Scientist: What is the starting design, and how does it sit on its target?

The target, a bacterial thioesterase superfamily protein, reads: MDNDFEIINRHLVVSKDLNFYGNLHGGVMLLWIDEAGYLYAVEKIGYANLVTVSLENVRFQNPARNGDAVVVQGRIKTVGRSSLTIQTRALVRDPEGPREIITCDITYVCLKDGKPFSYFKSPDYLQRAK

The binder, a 122-residue nanobody, reads: EVQLLESGGGEVQPGGSLRLSCAASGFTISDSMMSWYRQAPGKQREWVSVISEDGRTFYAESVKGRFTISRDNAKNTLYLQMSSLRAEDTAVYYCTSDIPTSDDPTEDTEYWGQGTLVTVKP

Backbone model:
Amino acid sequence: MDNDFEIINRHLVVSKDLNFYGNLHGGVMLLWIDEAGYLYAVEKIGYANLVTVSLENVRFQNPARNGDAVVVQGRIKTVGRSSLTIQTRALVRDPEGPREIITCDITYVCLKDGKPFSYFKSPDYLQRAK
Amino acid sequence: EVQLLESGGGEVQPGGSLRLSCAASGFTISDSMMSWYRQAPGKQREWVSVISEDGRTFYAESVKGRFTISRDNAKNTLYLQMSSLRAEDTAVYYCTSDIPTSDDPTEDTEYWGQGTLVTVKP
Repeated sequence: MDNDFEIINRHLVVSKDLNFYGNLHGGVMLLWIDEAGYLYAVEKIGYANLVTVSLENVRFQNPARNGDAVVVQGRIKTVGRSSLTIQTRALVRDPEGPREIITCDITYVCLKDGKPFSYFKSPDYLQRAK
Repeated sequence: EVQLLESGGGEVQPGGSLRLSCAASGFTISDSMMSWYRQAPGKQREWVSVISEDGRTFYAESVKGRFTISRDNAKNTLYLQMSSLRAEDTAVYYCTSDIPTSDDPTEDTEYWGQGTLVTVKP
């Protein structure tokens, strides 16, 4: 199950990213999660006109601190006709094991002309093999 | 009435193979997007594979090269051929259909079968 998670990107926590307690700001972590989920969805679908429609099951597990290298991972959770839900997580590798920072489910919808668009019915997008 | 009935689950040794079937009634499977999902005990449900109306297939990374989704339109039946099975493949497997309700894609009707248990022995 957890072996489906793929690394999407990494972020170094620097002082501009911190809240007043000295931990990675929750809003910055959410921004990183949403950007990573978007990039992952685009890679899987081959279609870039996606909008974020929901974030669900958001859980902040442990803090990240100045100097931490945060690894953002994702996997497909649910496949809809015009939507894709990505299960995301972020972690830091500590000497004693991975420290999970956040988990979140993000749903994206494909749009064309402002309306939901089925990415499975488009020959161009379905044929975008890597 | 739309119904999906899975079968073909059972116990298998690591490295073994099983073929799951999903008999559909109440709709024509070639007109819908059909998927397989699975849920291990105590875990969240996860997507396994999808076959689109035009027959294109996609797979979760953990099953690529080992599982094959297919359908038989004459029998109105979806299949999942599983090979090189591993302990982490142990789960209840669900067949699903995403049938469009023509007007609003946010109102697509998703149908689920009851599931079939696959157990890969340690």

Colleague: The structures and the effects of every substitution are computed, not measured. Numbering runs sequentially along each chain, without an antibody scheme.

The binder's loops gather around target R81 and F120. Binder M33 in CDR1 lies against both, and against target V79 and G80. Binder E53 and D108 form salt bridges with the arginine, while binder S52 and F58 touch the phenylalanine. In the framework, W47 rests on target I76 and V79, and S62 hydrogen-bonds to target D4.

Scientist: What happens to affinity when D54L+R56P is introduced into the binder?

Colleague: Predicted affinity falls sharply. In CDR2, D54 only grazes target F120 and L126, and R56 leans on that leucine. The variant has no reliable placement. Proline may distort the loop, though the loss could come from either substitution.

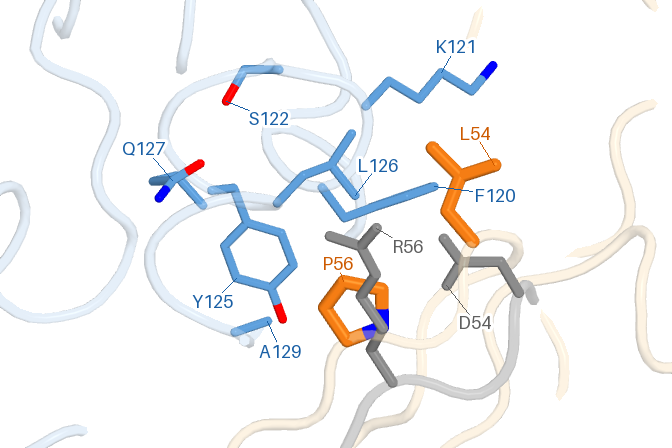
R56P and D54L near target F120, Y125 and L126, with old side chains gray, new ones orange and target residues blue. Dashes in these pictures mark polar contacts in a single prediction; the text counts only contacts that most of the models share.

Scientist: What is the expected affinity change for S52I+P100Y?

Colleague: A large decrease is expected. Binder S52 sits against target F120, and P100 in CDR3 against target R81. Both replacements are bulkier, so crowding is plausible, but no dependable pose emerges to confirm it.

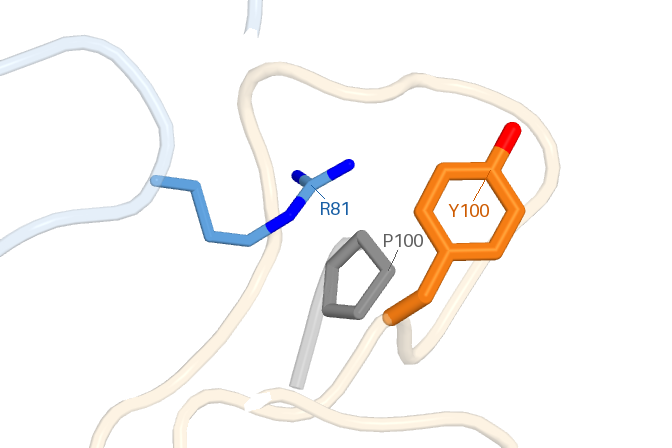
P100Y beside target R81, with the variant laid onto the parent's pose.

Scientist: Is S52V+D54N likely to make the binder stickier?

Colleague: No, it is predicted to be far less sticky, and its position becomes uncertain. Valine puts a branched, nonpolar group where serine meets target F120, and asparagine removes a charge at the interface's edge. Either might unsettle CDR2.

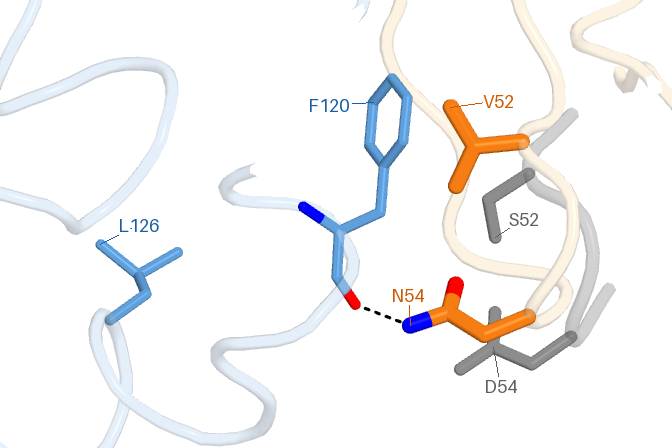
S52V and D54N with target F120 and L126.

Scientist: Is binding preserved, improved, or reduced following E53T+F58I?

Colleague: Roughly preserved, by prediction, so the starting design stays the parent. Binder T53 gives up the salt bridge to target R81, while I58 keeps the contact with target F120. Binder V50 also gains contact with target V79. That bridge seems dispensable here, and an aliphatic side chain seems acceptable at 58.

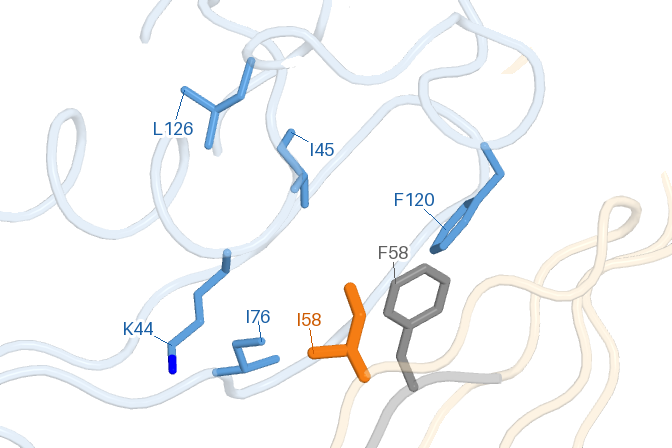
F58I among target I76, F120 and L126.

Scientist: What does E53L+F58D+D98Y do to affinity?

Colleague: Modelled affinity drops steeply, with no trustworthy pose. The binder loses two acidic groups beside target R81 and gains one where F58 meets target F120. Placing a carboxylate against that nonpolar ring could be costly, although nothing isolates this effect.

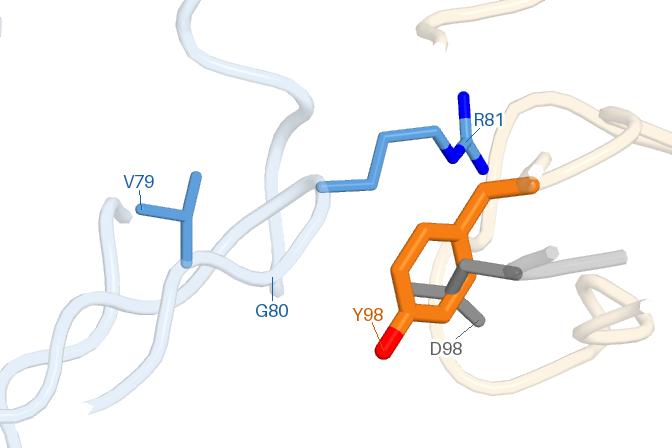
D98Y beside target V79, G80 and R81.

Scientist: What change should we expect from E53D+D108Y?

Colleague: A large decrease in computed affinity. Both original residues pair with target R81. Aspartate has a shorter reach and tyrosine has no charge, so both bridges may go, but the variant cannot be placed well enough to tell.

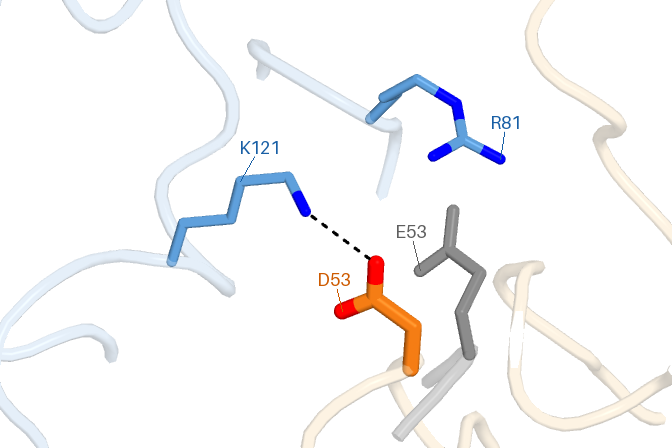
E53D with target R81 and K121.

Scientist: Would M33E+E53R make it stickier?

Colleague: No, much less sticky in the prediction, with no convincing docked arrangement. Glutamate brings charge into methionine's place against target V79 and F120, and arginine could turn attraction to target R81 into repulsion.

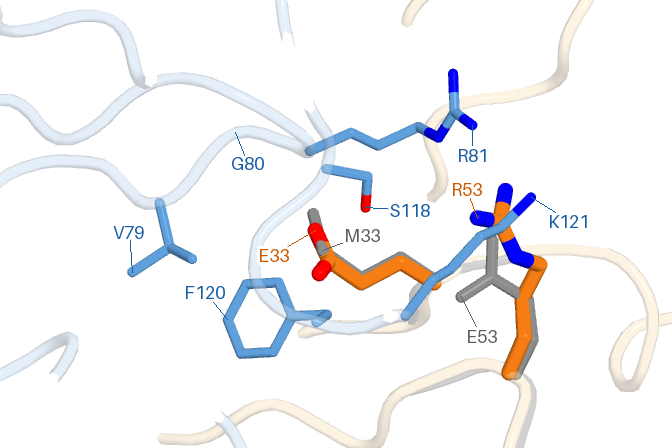
M33E and E53R laid onto the parent's pose, near target V79, R81 and F120.

Scientist: How does binding fare following D54R+D108P?

Colleague: It is predicted to be greatly reduced. Binder D54 has little contact to lose, whereas D108 both touches target R81 and pairs with its charge. Proline removes that acid and may bend CDR3, though without a reliable pose this remains conjecture.

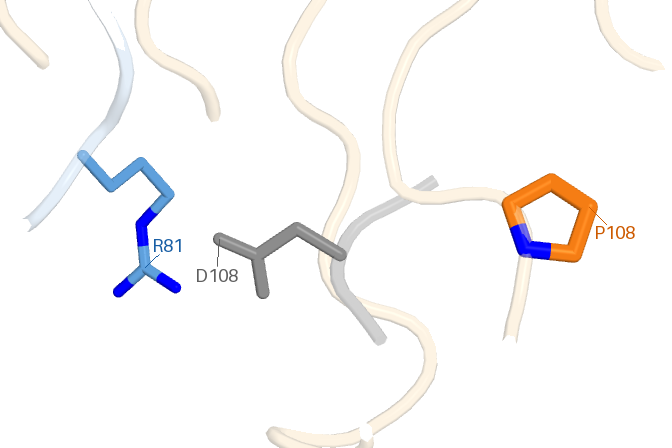
D108P beside target R81, superimposed on the parent's pose.

Scientist: What happens to affinity with M33L+P100L?

Colleague: Predicted affinity rises, and this variant becomes the parent. Binder L33 keeps target R81 and F120 while letting go of V79 and G80, and binder L100 lies against the arginine as proline did. Binder D98 gains a salt bridge and a backbone hydrogen bond to target R81, as binder D108 loses its bridge. The leucines may fit better around the arginine's nonpolar stem, but their contributions cannot be separated.

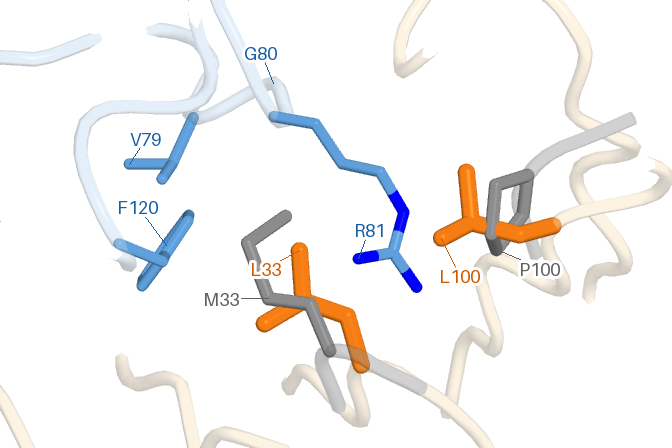
M33L and P100L with target V79, G80, R81 and F120.

Scientist: What is the expected affinity change for R56T+L100D?

Colleague: A decrease is expected. In the new parent, R56 hydrogen-bonds to target Y125 and the backbone of target F120 and P123. The shorter threonine touches only target L126, and the binder shifts. Binder D100 still contacts target R81 but forms no salt bridge, so its charge may offer little compensation.

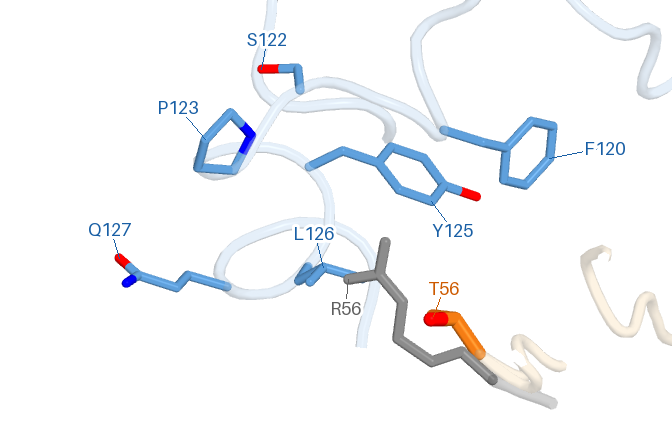
R56T near target F120, P123, Y125 and L126.

Scientist: Is R56K+F58L likely to be stickier?

Colleague: Yes, it is modelled as stickier and becomes the parent. Binder K56 rests on target Y125 and L126, which F58 previously touched, while binder L58 meets target F120. The pose shifts, restoring binder S62's hydrogen bonds to target D4 but losing those from binder Q44 and W47 to target K77. Arginine's hydrogen bonds disappear here too, so their loss alone is unlikely to explain the previous result.

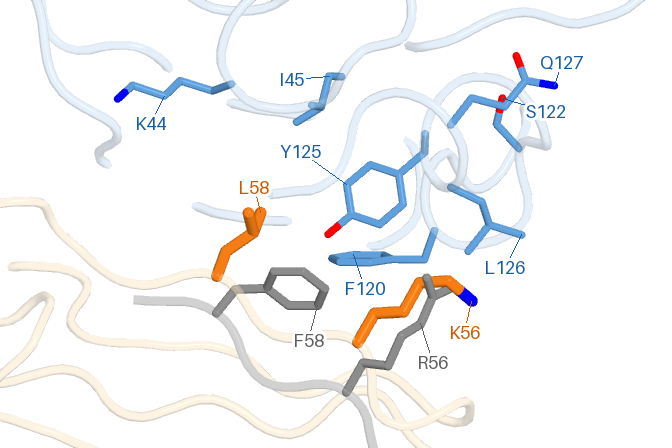
R56K and F58L with target F120, Y125 and L126.

Scientist: Is binding preserved, improved, or reduced following T57Y+D98R+D103E?

Colleague: Improved, according to the prediction, and all three carry forward. Binder T57 scarcely reached target Y125, whereas Y57 makes backbone hydrogen bonds with target Y125 and Q127 and lies against the latter. Binder R98 keeps the backbone hydrogen bond to target R81 and adds contact with target G80, while the salt bridge passes back to binder D108. That handover may be why a positive charge is tolerated here. Binder position 103 makes no lasting contact either way.

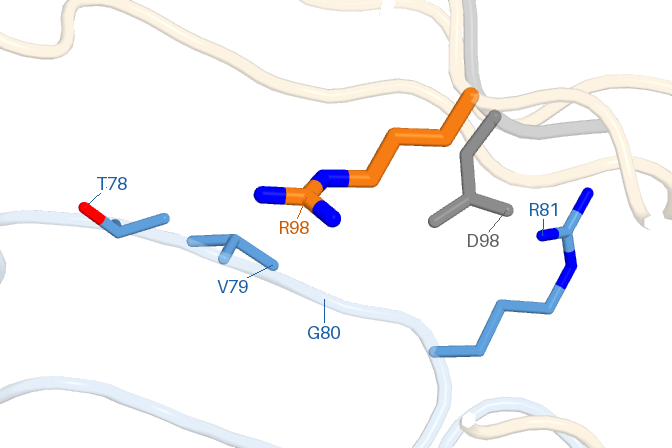
D98R alongside target T78, V79, G80 and R81.

Scientist: What happens to affinity with S32A+Y57T+T106S?

Colleague: Computed affinity holds about steady, and the parent stays. Binder A32 brushes target R81 as serine did, and binder S106 retains target P116. Restoring threonine at 57 removes the contacts with target Y125 and Q127, suggesting that the tyrosine is not essential.

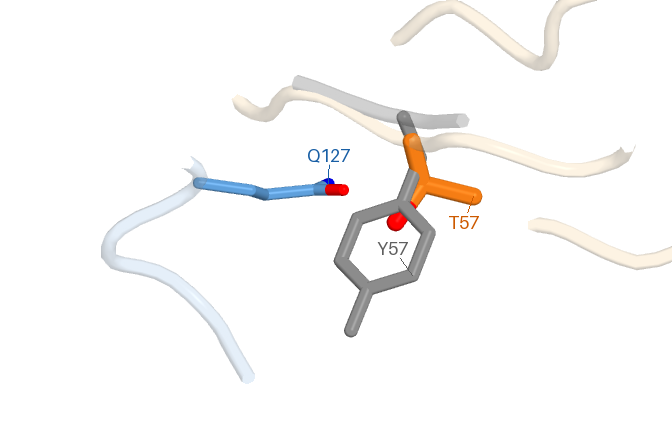
Y57T beside target Q127.

Scientist: What change is expected for S52Y+L58Y?

Colleague: A large decrease in predicted affinity. Binder Y52 still meets target F120, but Y58 loses leucine's contact with target I76. Binder L33 and V50 both come away from target F120, as though the added rings prop the surfaces apart.

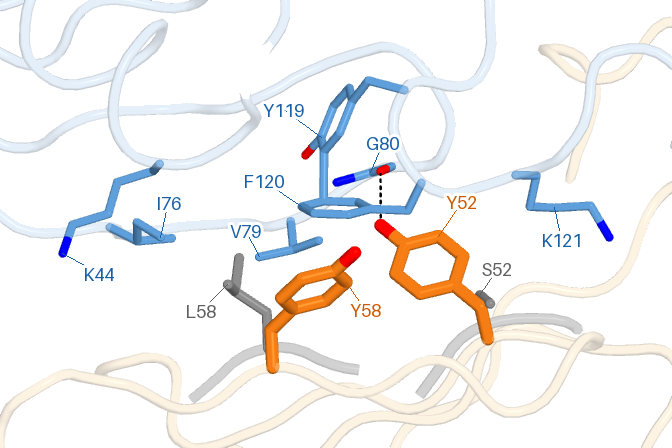
S52Y and L58Y among target I76, V79 and F120.

Scientist: Is E53Y+L58V likely to make the binder stickier?

Colleague: No, it is expected to be far less sticky, and no credible pose remains. Tyrosine cannot form the salt bridge with target R81, and valine may fall short of target I76. Since E53T+F58I was tolerated in the starting design, size and shape may matter more than the lost charge.

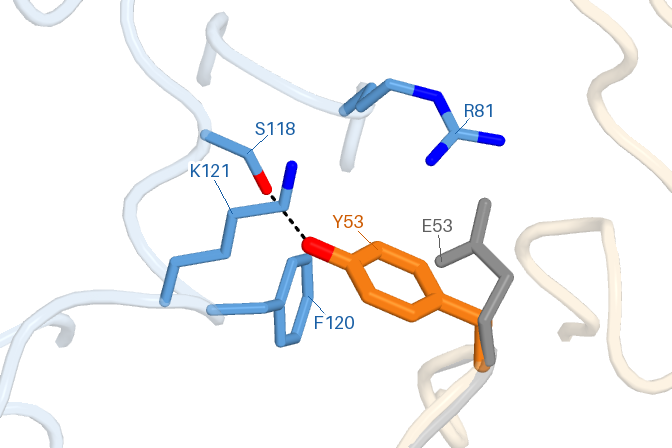
E53Y near target R81, F120 and K121.

Scientist: Is binding preserved, improved, or reduced following S52M+I99Y+D108T?

Colleague: Predicted binding is greatly reduced. Binder M52 reaches target Y119 as well as F120, but binder L33 and V50 again lose that phenylalanine, and L58 leaves target I76. Binder Y99 loses a glancing contact with target R81, and T108 loses the salt bridge. Crowding and the missing acid could both contribute.

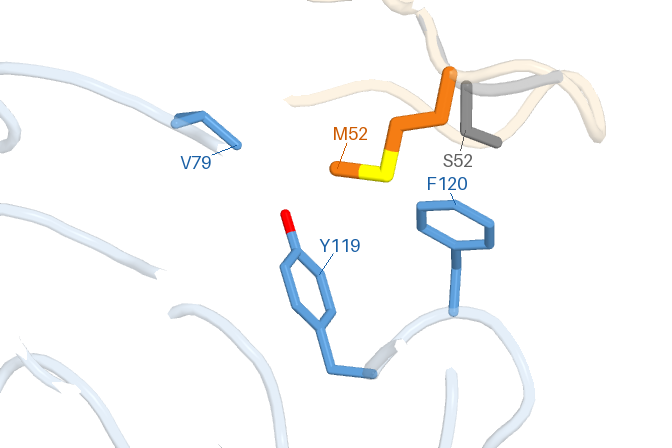
S52M with target V79, Y119 and F120.

Scientist: Which design comes out best overall?

Colleague: The one carrying M33L+R56K+T57Y+F58L+D98R+P100L+D103E, which has a confidently modelled interface and is predicted to bind far better than the start.

Its sequence is: EVQLLESGGGEVQPGGSLRLSCAASGFTISDSLMSWYRQAPGKQREWVSVISEDGKYLYAESVKGRFTISRDNAKNTLYLQMSSLRAEDTAVYYCTSRILTSEDPTEDTEYWGQGTLVTVKP

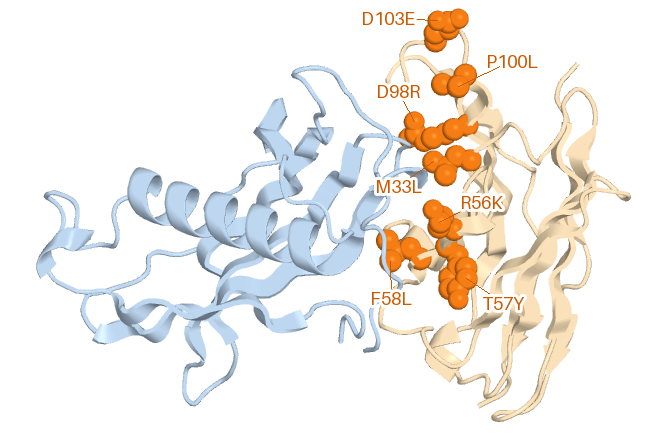
The whole final complex, with the target pale blue, the binder pale orange and the substituted side chains as orange spheres.

Scientist: So what does this target want from a binder?

Colleague: The predictions favor moderately sized nonpolar side chains: leucines at binder 33 and 100 around target R81, with L33 also on target F120, and leucine at 58 against target I76. They favor a small serine at 52, lysine at 56 along target F120 and Y125, and an acid at 108 near target R81. Binder E53 and Y57 look more negotiable. Framework W47 and S62 supply further contacts, though neither is varied.

They disfavor variants with larger residues at 52, acids at 33, 58 or 100, or proline at 56 or 108. Because the substitutions all come in groups, each of these preferences is an inference.